# Fitting a nanobody to the mini-circle protein

How does a binder cover oily side chains without leaving their polar neighbours stripped of water and short of partners? This site on the mini-circle protein of Actinomycetes posed that problem, mixing aromatic rings and methionine with acidic side chains across helices and loops. All structures and binding outcomes described here came from computation, not experiment.

Target sequence: MSTMTNTGTDTREKEVLLSALEGTRRHVLTALEGLTDEQLRQPKLPSGWHALGLVQHLTLSDERYWFRCVMGGESTDYFPEGPNAEWQVDPEEPAADVIRRYQEECRRSDELIAATSLDAPPKAPDPTWAEWNMSYPDLRSVIMHVITETAAHAGHMDATRELIDGHQWVVL

Starting nanobody: EVQLVESGGGLVQPGRSLTLSCAASGFDVSFYLVGWYRQAPGKQRELVAAIVYGSLNYADSVKGRFTISRDNAKNSIYLQMNSLRPEDTALYYCAARRRPLEEPYWGQGTQVTVSS

Folding the sequences together gives this model.
Amino acid sequence: MSTMTNTGTDTREKEVLLSALEGTRRHVLTALEGLTDEQLRQPKLPSGWHALGLVQHLTLSDERYWFRCVMGGESTDYFPEGPNAEWQVDPEEPAADVIRRYQEECRRSDELIAATSLDAPPKAPDPTWAEWNMSYPDLRSVIMHVITETAAHAGHMDATRELIDGHQWVVL
Amino acid sequence: EVQLVESGGGLVQPGRSLTLSCAASGFDVSFYLVGWYRQAPGKQRELVAAIVYGSLNYADSVKGRFTISRDNAKNSIYLQMNSLRPEDTALYYCAARRRPLEEPYWGQGTQVTVSS
């Protein structure tokens, strides 16, 4: 039991986590397939966000923030200014470019995950986490957090897609 | 312009209840880390309750007595305070932050005084 933790177990655990993360990312992108640039920018809920904005949010606040910044120590100065700015996509920027940036960030996340022990602590933890009773002690916990956030947003995307054109995710 | 406006404070007797409200404008509370802090005279400001990624977190001194909630339709955050004690006397602040390392937006505070 205990001998599985250092090589075989770590590799298999990482494979399971990466598979789950990839599954949620693919769910997000599949929910957008076939929509026009205009449809991707239509707000469908009173909160005012649209599908393309949600993809940009996942890119900046989930993939890049948690892997490159929290785990990797990179600066957070890439965030656009303003309270809702990461949800606002430049009207002249093609949707394909927004989606491509998400996919590229996911590849960078996978590279970091492959090169890093699941037990490795964040290089840039938030000093206020303990105050808010939050704990992200290692890469394992960070991956689980991103899986959870991406899965929740995949559900948001499913609802948005149905409101746009009636397409439903298979599982009902 | 981002604003947080607290209300509902006042003078109450020990054992009674009070509900604080925080009306937010300029951003959507459903996408923010939100919480209530308090500062008693001569003391450091302390976290009382927070909603973080859907989890509810409370200071030990208020667990079982206080409840934080959020109404996304009204873009508002609440603190239900039951079984109030004199040591709950403080200026109560609503706080919201977009990102973990970003400085929170703060309200002006609402005073709660618990005395007989």

Residues are numbered sequentially along each chain, rather than by an antibody scheme. Every edited residue belongs to the nanobody, whose binding loops are CDR1, CDR2 and CDR3. In each round, a script edited the template, meaning the best design so far, and the variant was compared with it.

## Round 1: threonine in place of Val52

Val52, in CDR2, rested against the target's Trp132 and Met134. With threonine, the modelled interaction was essentially unchanged, and the template stayed. The similarly shaped side chain kept both contacts, although the binder's Tyr32 lost a hydrogen bond to the target's Pro83 backbone.

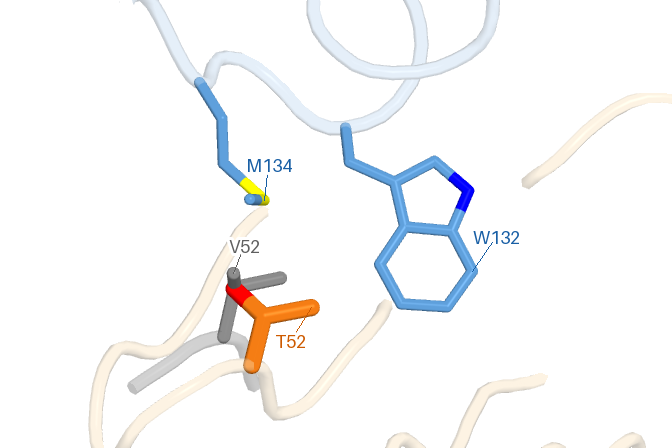
Threonine (orange) in place of Val52 (gray), beside target Trp132 and Met134 (blue). These views use one predicted model apiece and draw its polar contacts as dashes; the text counts only contacts that most of the models share.

## Round 2: tyrosine in place of Arg97, lysine in place of Arg98

In CDR3, Arg97 hydrogen-bonded to target Thr128 and lay against Trp132, while Arg98 formed a salt bridge with target Glu86. The modelled interaction got weaker, and both edits were dropped. No reliable pose emerged to show which was responsible.

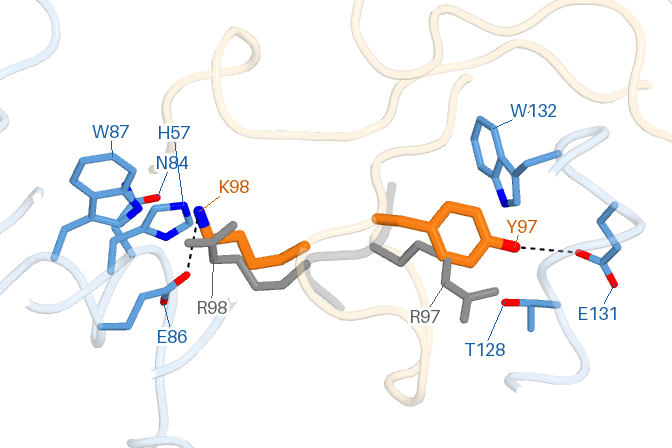
Tyrosine in place of Arg97 and lysine in place of Arg98, with target Glu86, Thr128 and Trp132.

## Round 3: phenylalanine in place of Tyr53, histidine in place of Arg99

Tyr53, in CDR2, touched the target's Trp66, Met134, His145 and Glu149. Arg99, in CDR3, met target Phe79 and paired with Glu86. Together the edits made the modelled interaction much weaker, so the template stood. The variant could not be placed with confidence, leaving the loss unexplained.

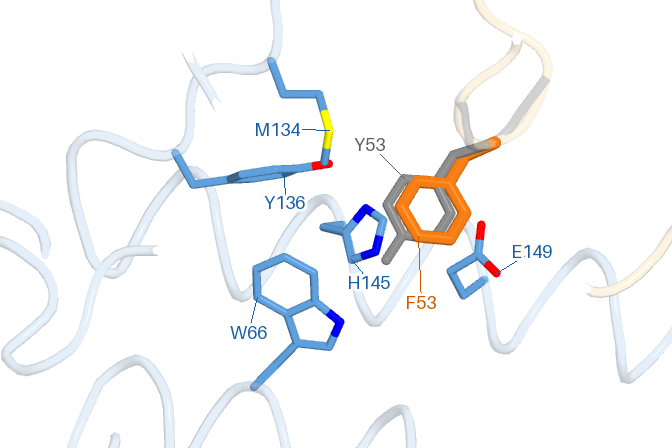
Phenylalanine in place of Tyr53, overlaid on the earlier pose, near target Trp66, Met134 and His145.

## Round 4: threonine in place of Asp28, phenylalanine in place of Tyr53

Asp28, in CDR1, leaned on target Ser47, and Tyr53 still occupied the patch around target Trp66. The modelled interaction got stronger, and both edits entered the template.

Thr28 hydrogen-bonded to target Asn84 through both backbone and side chain, while Phe53 kept the target's Trp66, Met134 and His145. The binder's Phe31 and Leu101 also gained contacts with target Asn84 and Tyr65, respectively. The new hydrogen bonds may have helped, but neither edit was tested alone.

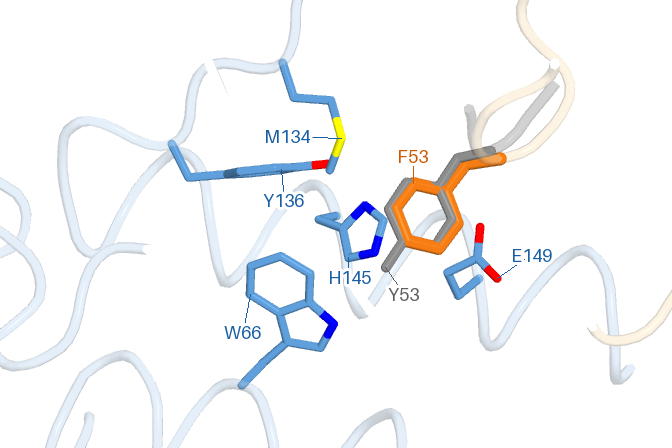
Phenylalanine in place of Tyr53, among target Trp66, Met134, His145 and Glu149.

## Round 5: arginine in place of Ser55

Ser55, in CDR2, had no lasting contact with the target. Arginine left the modelled interaction about where it was and was not kept. It found no steady partner either, which probably explains why its added charge mattered so little.

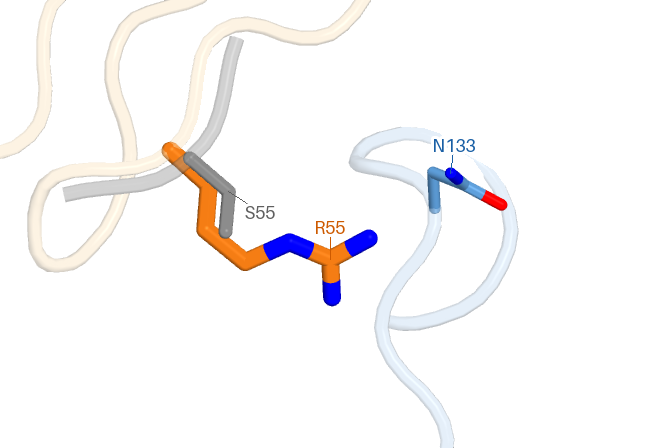
Arginine in place of Ser55, with target Asn133.

## Round 6: glycine in place of Phe31, histidine in place of Arg99

Phe31, in CDR1, nestled against the target's Trp49, Asn84 and Trp87; Arg99 engaged its Tyr65, Phe79 and Glu86. A much weaker modelled interaction ruled the pair out. Removing an aromatic ring from beside tryptophans could be costly, but there was no dependable pose to support that reading.

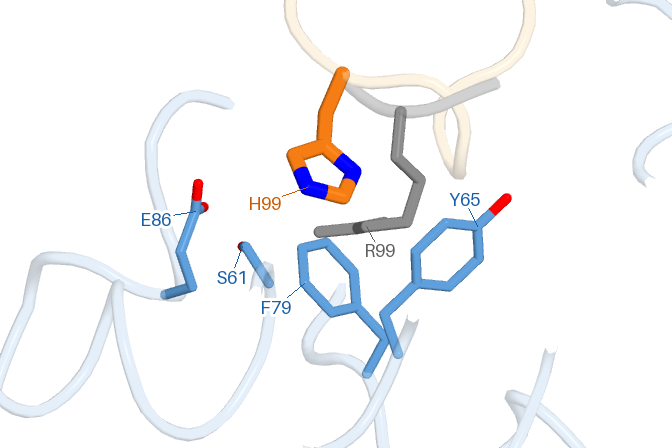
Histidine in place of Arg99, near target Tyr65, Phe79 and Glu86.

## Round 7: methionine in place of Phe31, glutamine in place of Phe53

Phe31 covered the target patch around Trp49 and Trp87, and Phe53 the one around Trp66 and Met134. The modelled interaction became far weaker, and both phenylalanines stayed. Flexible chains may have been poor substitutes for flat rings, though the pose was too uncertain to tell.

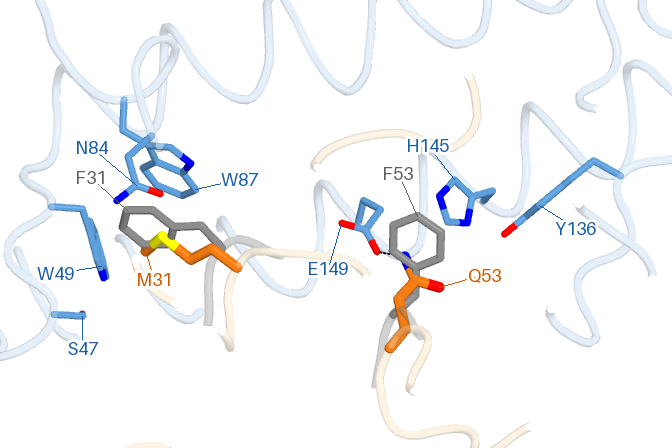
Methionine in place of Phe31 and glutamine in place of Phe53, with target Trp49, Trp87 and His145.

## Round 8: threonine in place of Val52, histidine in place of Arg99

Val52 still touched target Trp132 and Met134. Arg99 lay against target Tyr65 and Phe79 and formed a salt bridge with Glu86. This pairing strengthened the modelled interaction and became the template.

Both new residues preserved the packing. His99 gave up the salt bridge, but the binder's Arg98 took it over. Since threonine alone had changed little, histidine plausibly contributed. Yet it had also appeared in the heavy losses of rounds 3 and 6, so any benefit apparently depended on the accompanying residues.

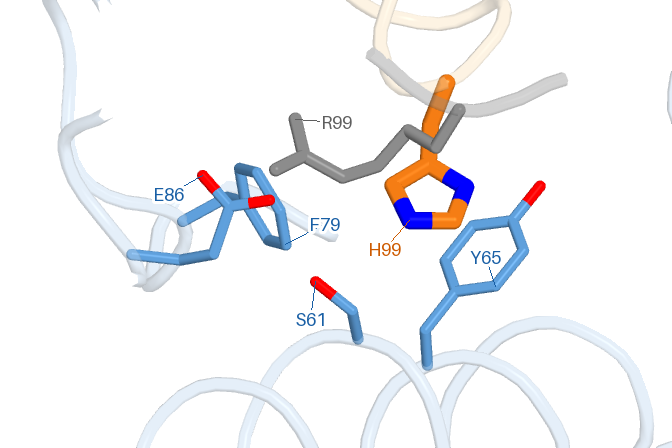
Histidine in place of Arg99, with target Ser61, Tyr65, Phe79 and Glu86.

## Round 9: aspartate in place of Gly26, lysine in place of Arg98

Gly26, in CDR1, grazed target Pro83. Arg98 paired with target Glu86, touched Phe79 and hydrogen-bonded to the backbones of Pro80 and Gly82. The modelled interaction weakened, and neither edit was retained.

Asp26 remained peripheral, while Lys98 kept only the salt bridge. Lysine has arginine's charge but lacks its broad, hydrogen-bonding guanidinium group, a possible source of the loss.

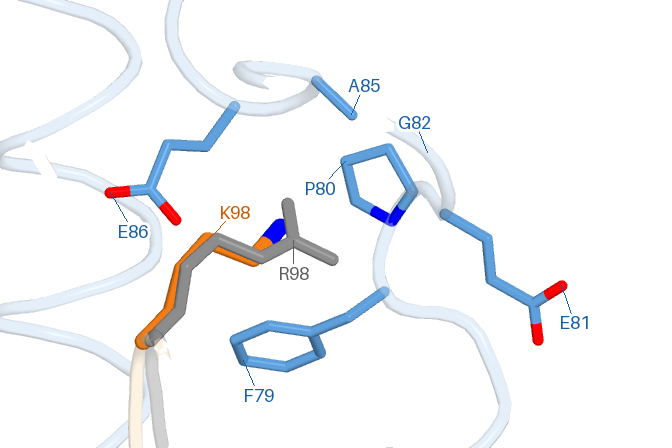
Lysine in place of Arg98, near target Phe79, Pro80, Gly82 and Glu86.

## Round 10: asparagine in place of Thr28

Thr28 was hydrogen-bonded to target Asn84. Asparagine gave a weaker modelled interaction, so threonine remained. Asn28 instead touched target Ser47 and bonded to its backbone. Asp28 had also contacted that serine, suggesting that Asn84 was the more valuable partner.

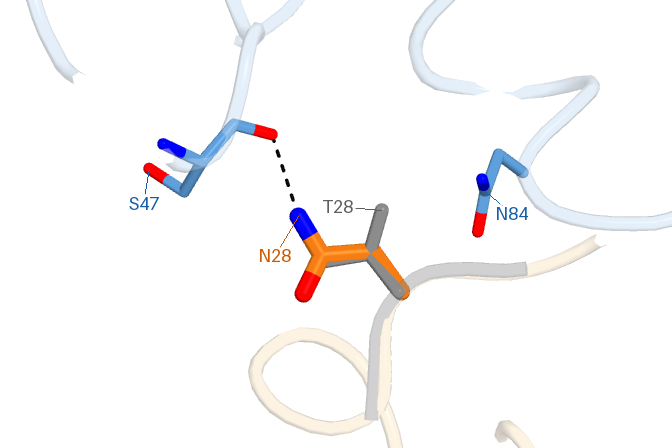
Asparagine in place of Thr28, with target Ser47 and Asn84.

## Round 11: tyrosine in place of Pro100

Pro100, in CDR3, sat against target Tyr65 and Asp126. The modelled interaction grew stronger, and tyrosine joined the template.

Tyr100 contacted target Tyr65 and Phe79, and the binder's Leu33 gained target Met134. This lone edit earned the credit, probably by setting a ring against an aromatic patch, although releasing proline's backbone constraint may also have mattered.

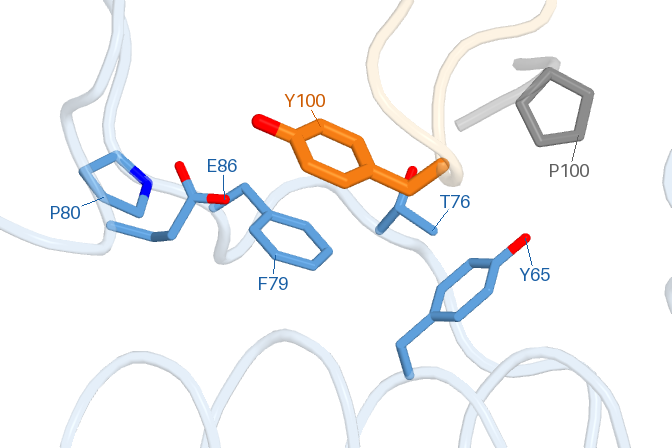
Tyrosine in place of Pro100, with the old binder overlaid on the new pose, near target Tyr65 and Phe79.

## Round 12: valine in place of Phe53, tryptophan in place of Tyr100

Phe53 now touched the target's Trp66, Met134, His145 and Glu149, and Tyr100 its Tyr65 and Phe79. The edits weakened the modelled interaction and were discarded.

Trp100 kept tyrosine's partners, but Val53 reached only Glu149, and the binder's His99 lost its packing against target Ser61. Valine seemed too short for its patch, though tryptophan's bulk may have contributed.

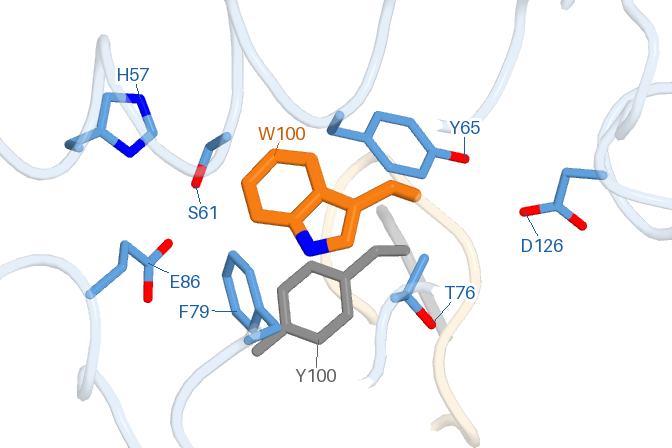
Tryptophan in place of Tyr100, near target Ser61, Tyr65 and Phe79.

## Round 13: glutamine in place of Tyr32, threonine in place of Tyr100

Tyr32, in CDR1, hydrogen-bonded to the target's Asn84 backbone, while Tyr100 lay against target Tyr65 and Phe79. The modelled interaction got much weaker, and the template kept both tyrosines.

Gln32 bonded to target Glu149, and Thr100 bonded to target Tyr65 but missed Phe79. The binder's Ala95 gained target Trp132, while its Thr28 and Phe31 both lost Asn84. The new contacts apparently could not repay the disruption around CDR1 and the missing ring.

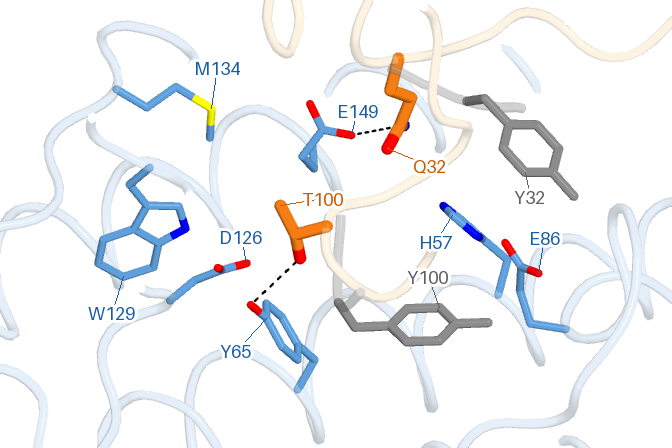
Glutamine in place of Tyr32 and threonine in place of Tyr100, with target Tyr65 and Glu149.

## Round 14: leucine in place of Phe31 and of Val34

Within CDR1, Phe31 contacted target Trp49, Asn84 and Trp87, whereas Val34 only brushed target Trp132. The result was a weaker modelled interaction, and the template stood.

Leu34 stayed marginal, and Leu31 no longer reached Trp49. That loss may have outweighed new contacts from the binder's His99 to target Trp66 and from its Tyr100 to target Glu86.

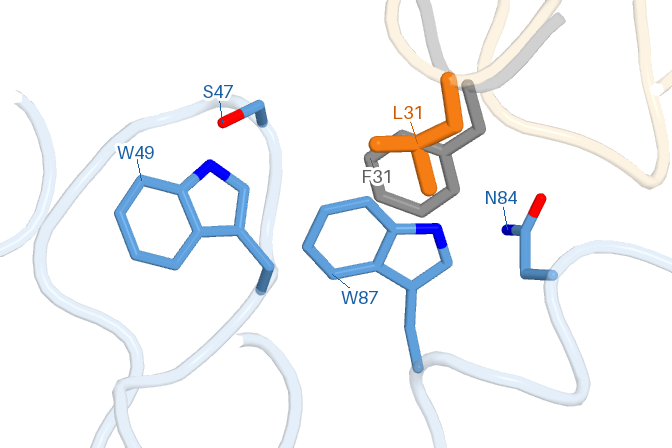
Leucine in place of Phe31, with target Trp49, Asn84 and Trp87.

## Round 15: proline in place of Thr52, arginine in place of His99

Thr52 touched target Trp132 and Met134; His99 made packing contacts and hydrogen bonds with target Ser61 and Tyr65. Here the modelled interaction weakened, and both edits were dropped.

Pro52 kept its partners, but Arg99 retained only its backbone bond to Tyr65. The binder's Leu33 and Phe53 lost target Met134 and Glu149, respectively, and its Asn57 switched hydrogen-bond partners. Either a reshaped CDR2 or the loss of histidine's fit could account for the result.

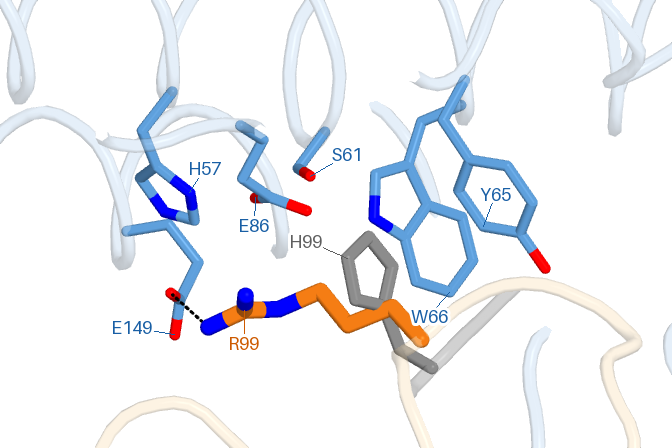
Arginine in place of His99, near target Ser61, Tyr65 and Glu86.

## Round 16: methionine in place of Phe27, valine in place of Leu33

In CDR1, Phe27 skimmed target Pro83 and Asn84, and Leu33 spanned target Trp132 and Met134. The modelled interaction came out weaker, so neither edit carried forward.

Met27 remained peripheral, while the shorter Val33 missed Met134. The binder's Arg98 and His99 also lost contacts with target Gly82 and Ser61, respectively, so the cost may have extended into CDR3.

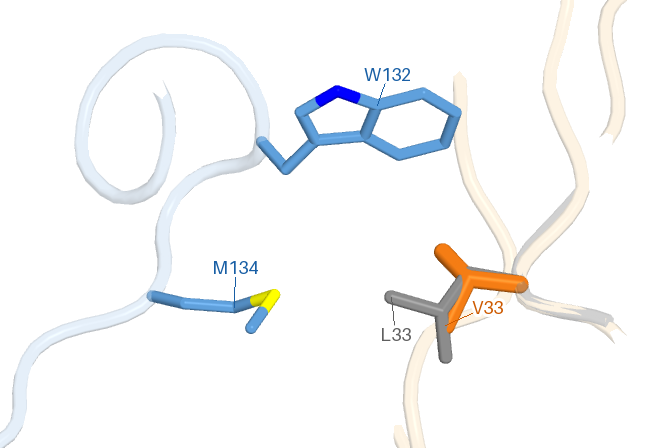
Valine in place of Leu33, beside target Trp132 and Met134.

## Round 17: aspartate in place of Gly35

Gly35, in CDR1, made only glancing contact with target Trp132. Aspartate made the modelled interaction far weaker and was rejected.

Asp35 pressed against Trp132, and the binder's Leu33 lost target Met134. Glycine had probably left room for the tryptophan, whereas aspartate crowded it with a charge that is costly to bury. A position with little contact can still matter greatly.

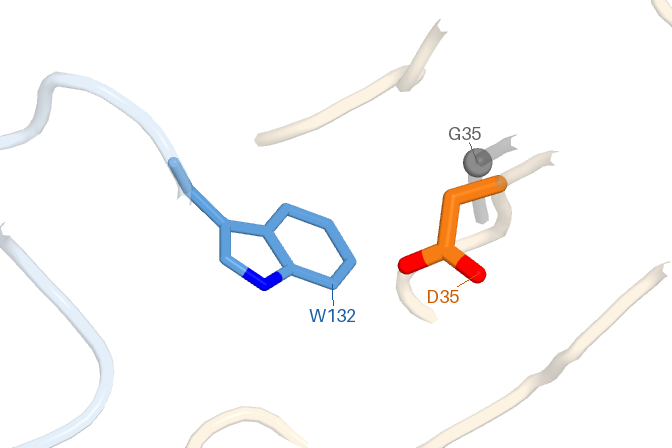
Aspartate in place of Gly35, beside target Trp132.

## Round 18: valine in place of Ala50, histidine in place of Phe53

In CDR2, Ala50 touched the target's Trp132, and Phe53 its Trp66, Met134, His145 and Glu149. The modelled interaction got weaker, leaving the template unchanged.

His53 hydrogen-bonded to Glu149 but lost Trp66 and Met134. Val50 still met Trp132, while the binder's framework residue Tyr37 lost its bond to target Glu131. Reduced nonpolar contact and crowding were both plausible causes.

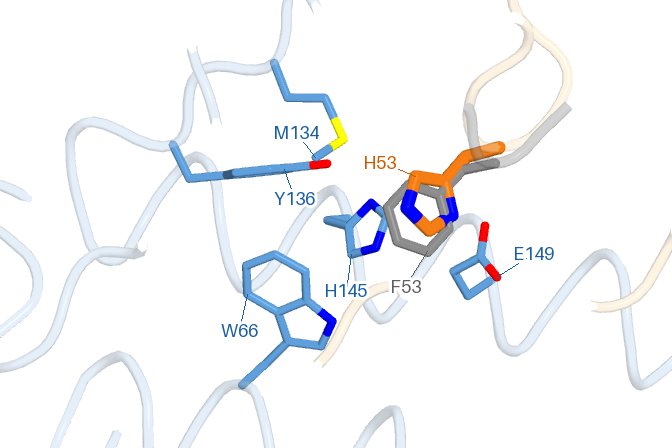
Histidine in place of Phe53, among target Trp66, Met134, His145 and Glu149.

## The resulting design and the target's preferences

The best design was the template from round 11, carrying Thr28, Thr52, Phe53, His99 and Tyr100. Its modelled interaction was much stronger than the starting nanobody's, although confidence in the predicted interface was only moderate.

Final nanobody: EVQLVESGGGLVQPGRSLTLSCAASGFTVSFYLVGWYRQAPGKQRELVAAITFGSLNYADSVKGRFTISRDNAKNSIYLQMNSLRPEDTALYYCAARRHYLEEPYWGQGTQVTVSS

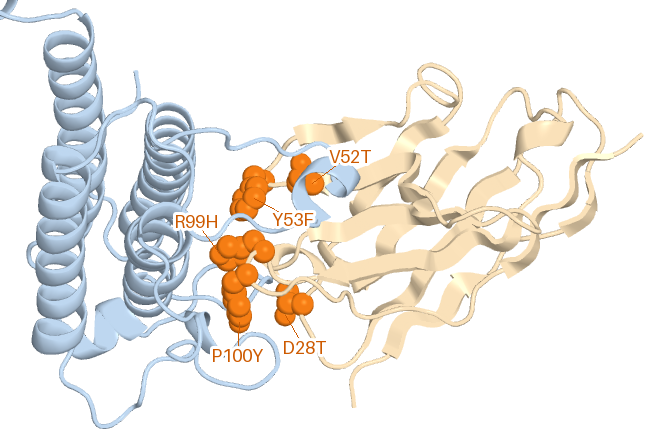
The final complex, with the target pale blue, the binder pale orange and side chains that differ from the start as orange spheres.

The predictions favored aromatic binder residues against the target's aromatic patches: Phe31 at Trp49 and Trp87, Phe53 at Trp66 and Met134, and Tyr100 at Tyr65 and Phe79. Around these, they favored well-placed polar groups, with the binder's Thr28 meeting target Asn84, its Arg98 meeting Glu86 and nearby backbone, and its His99 meeting Ser61 and Tyr65. Target Trp132 lay among the binder's Leu33, Tyr37, Leu47, Ala50, Thr52 and Arg97, with Gly35 apparently leaving it room.

Single edits supported the preferences at binder positions 28, 35 and 100 most directly; the others rested on paired edits and contacts. On that evidence, the predictions favored keeping bulk and charge out of position 35, avoiding smaller or more polar replacements at 31, 33, 53 and 100, and not trading a well-seated ring for an extra hydrogen bond.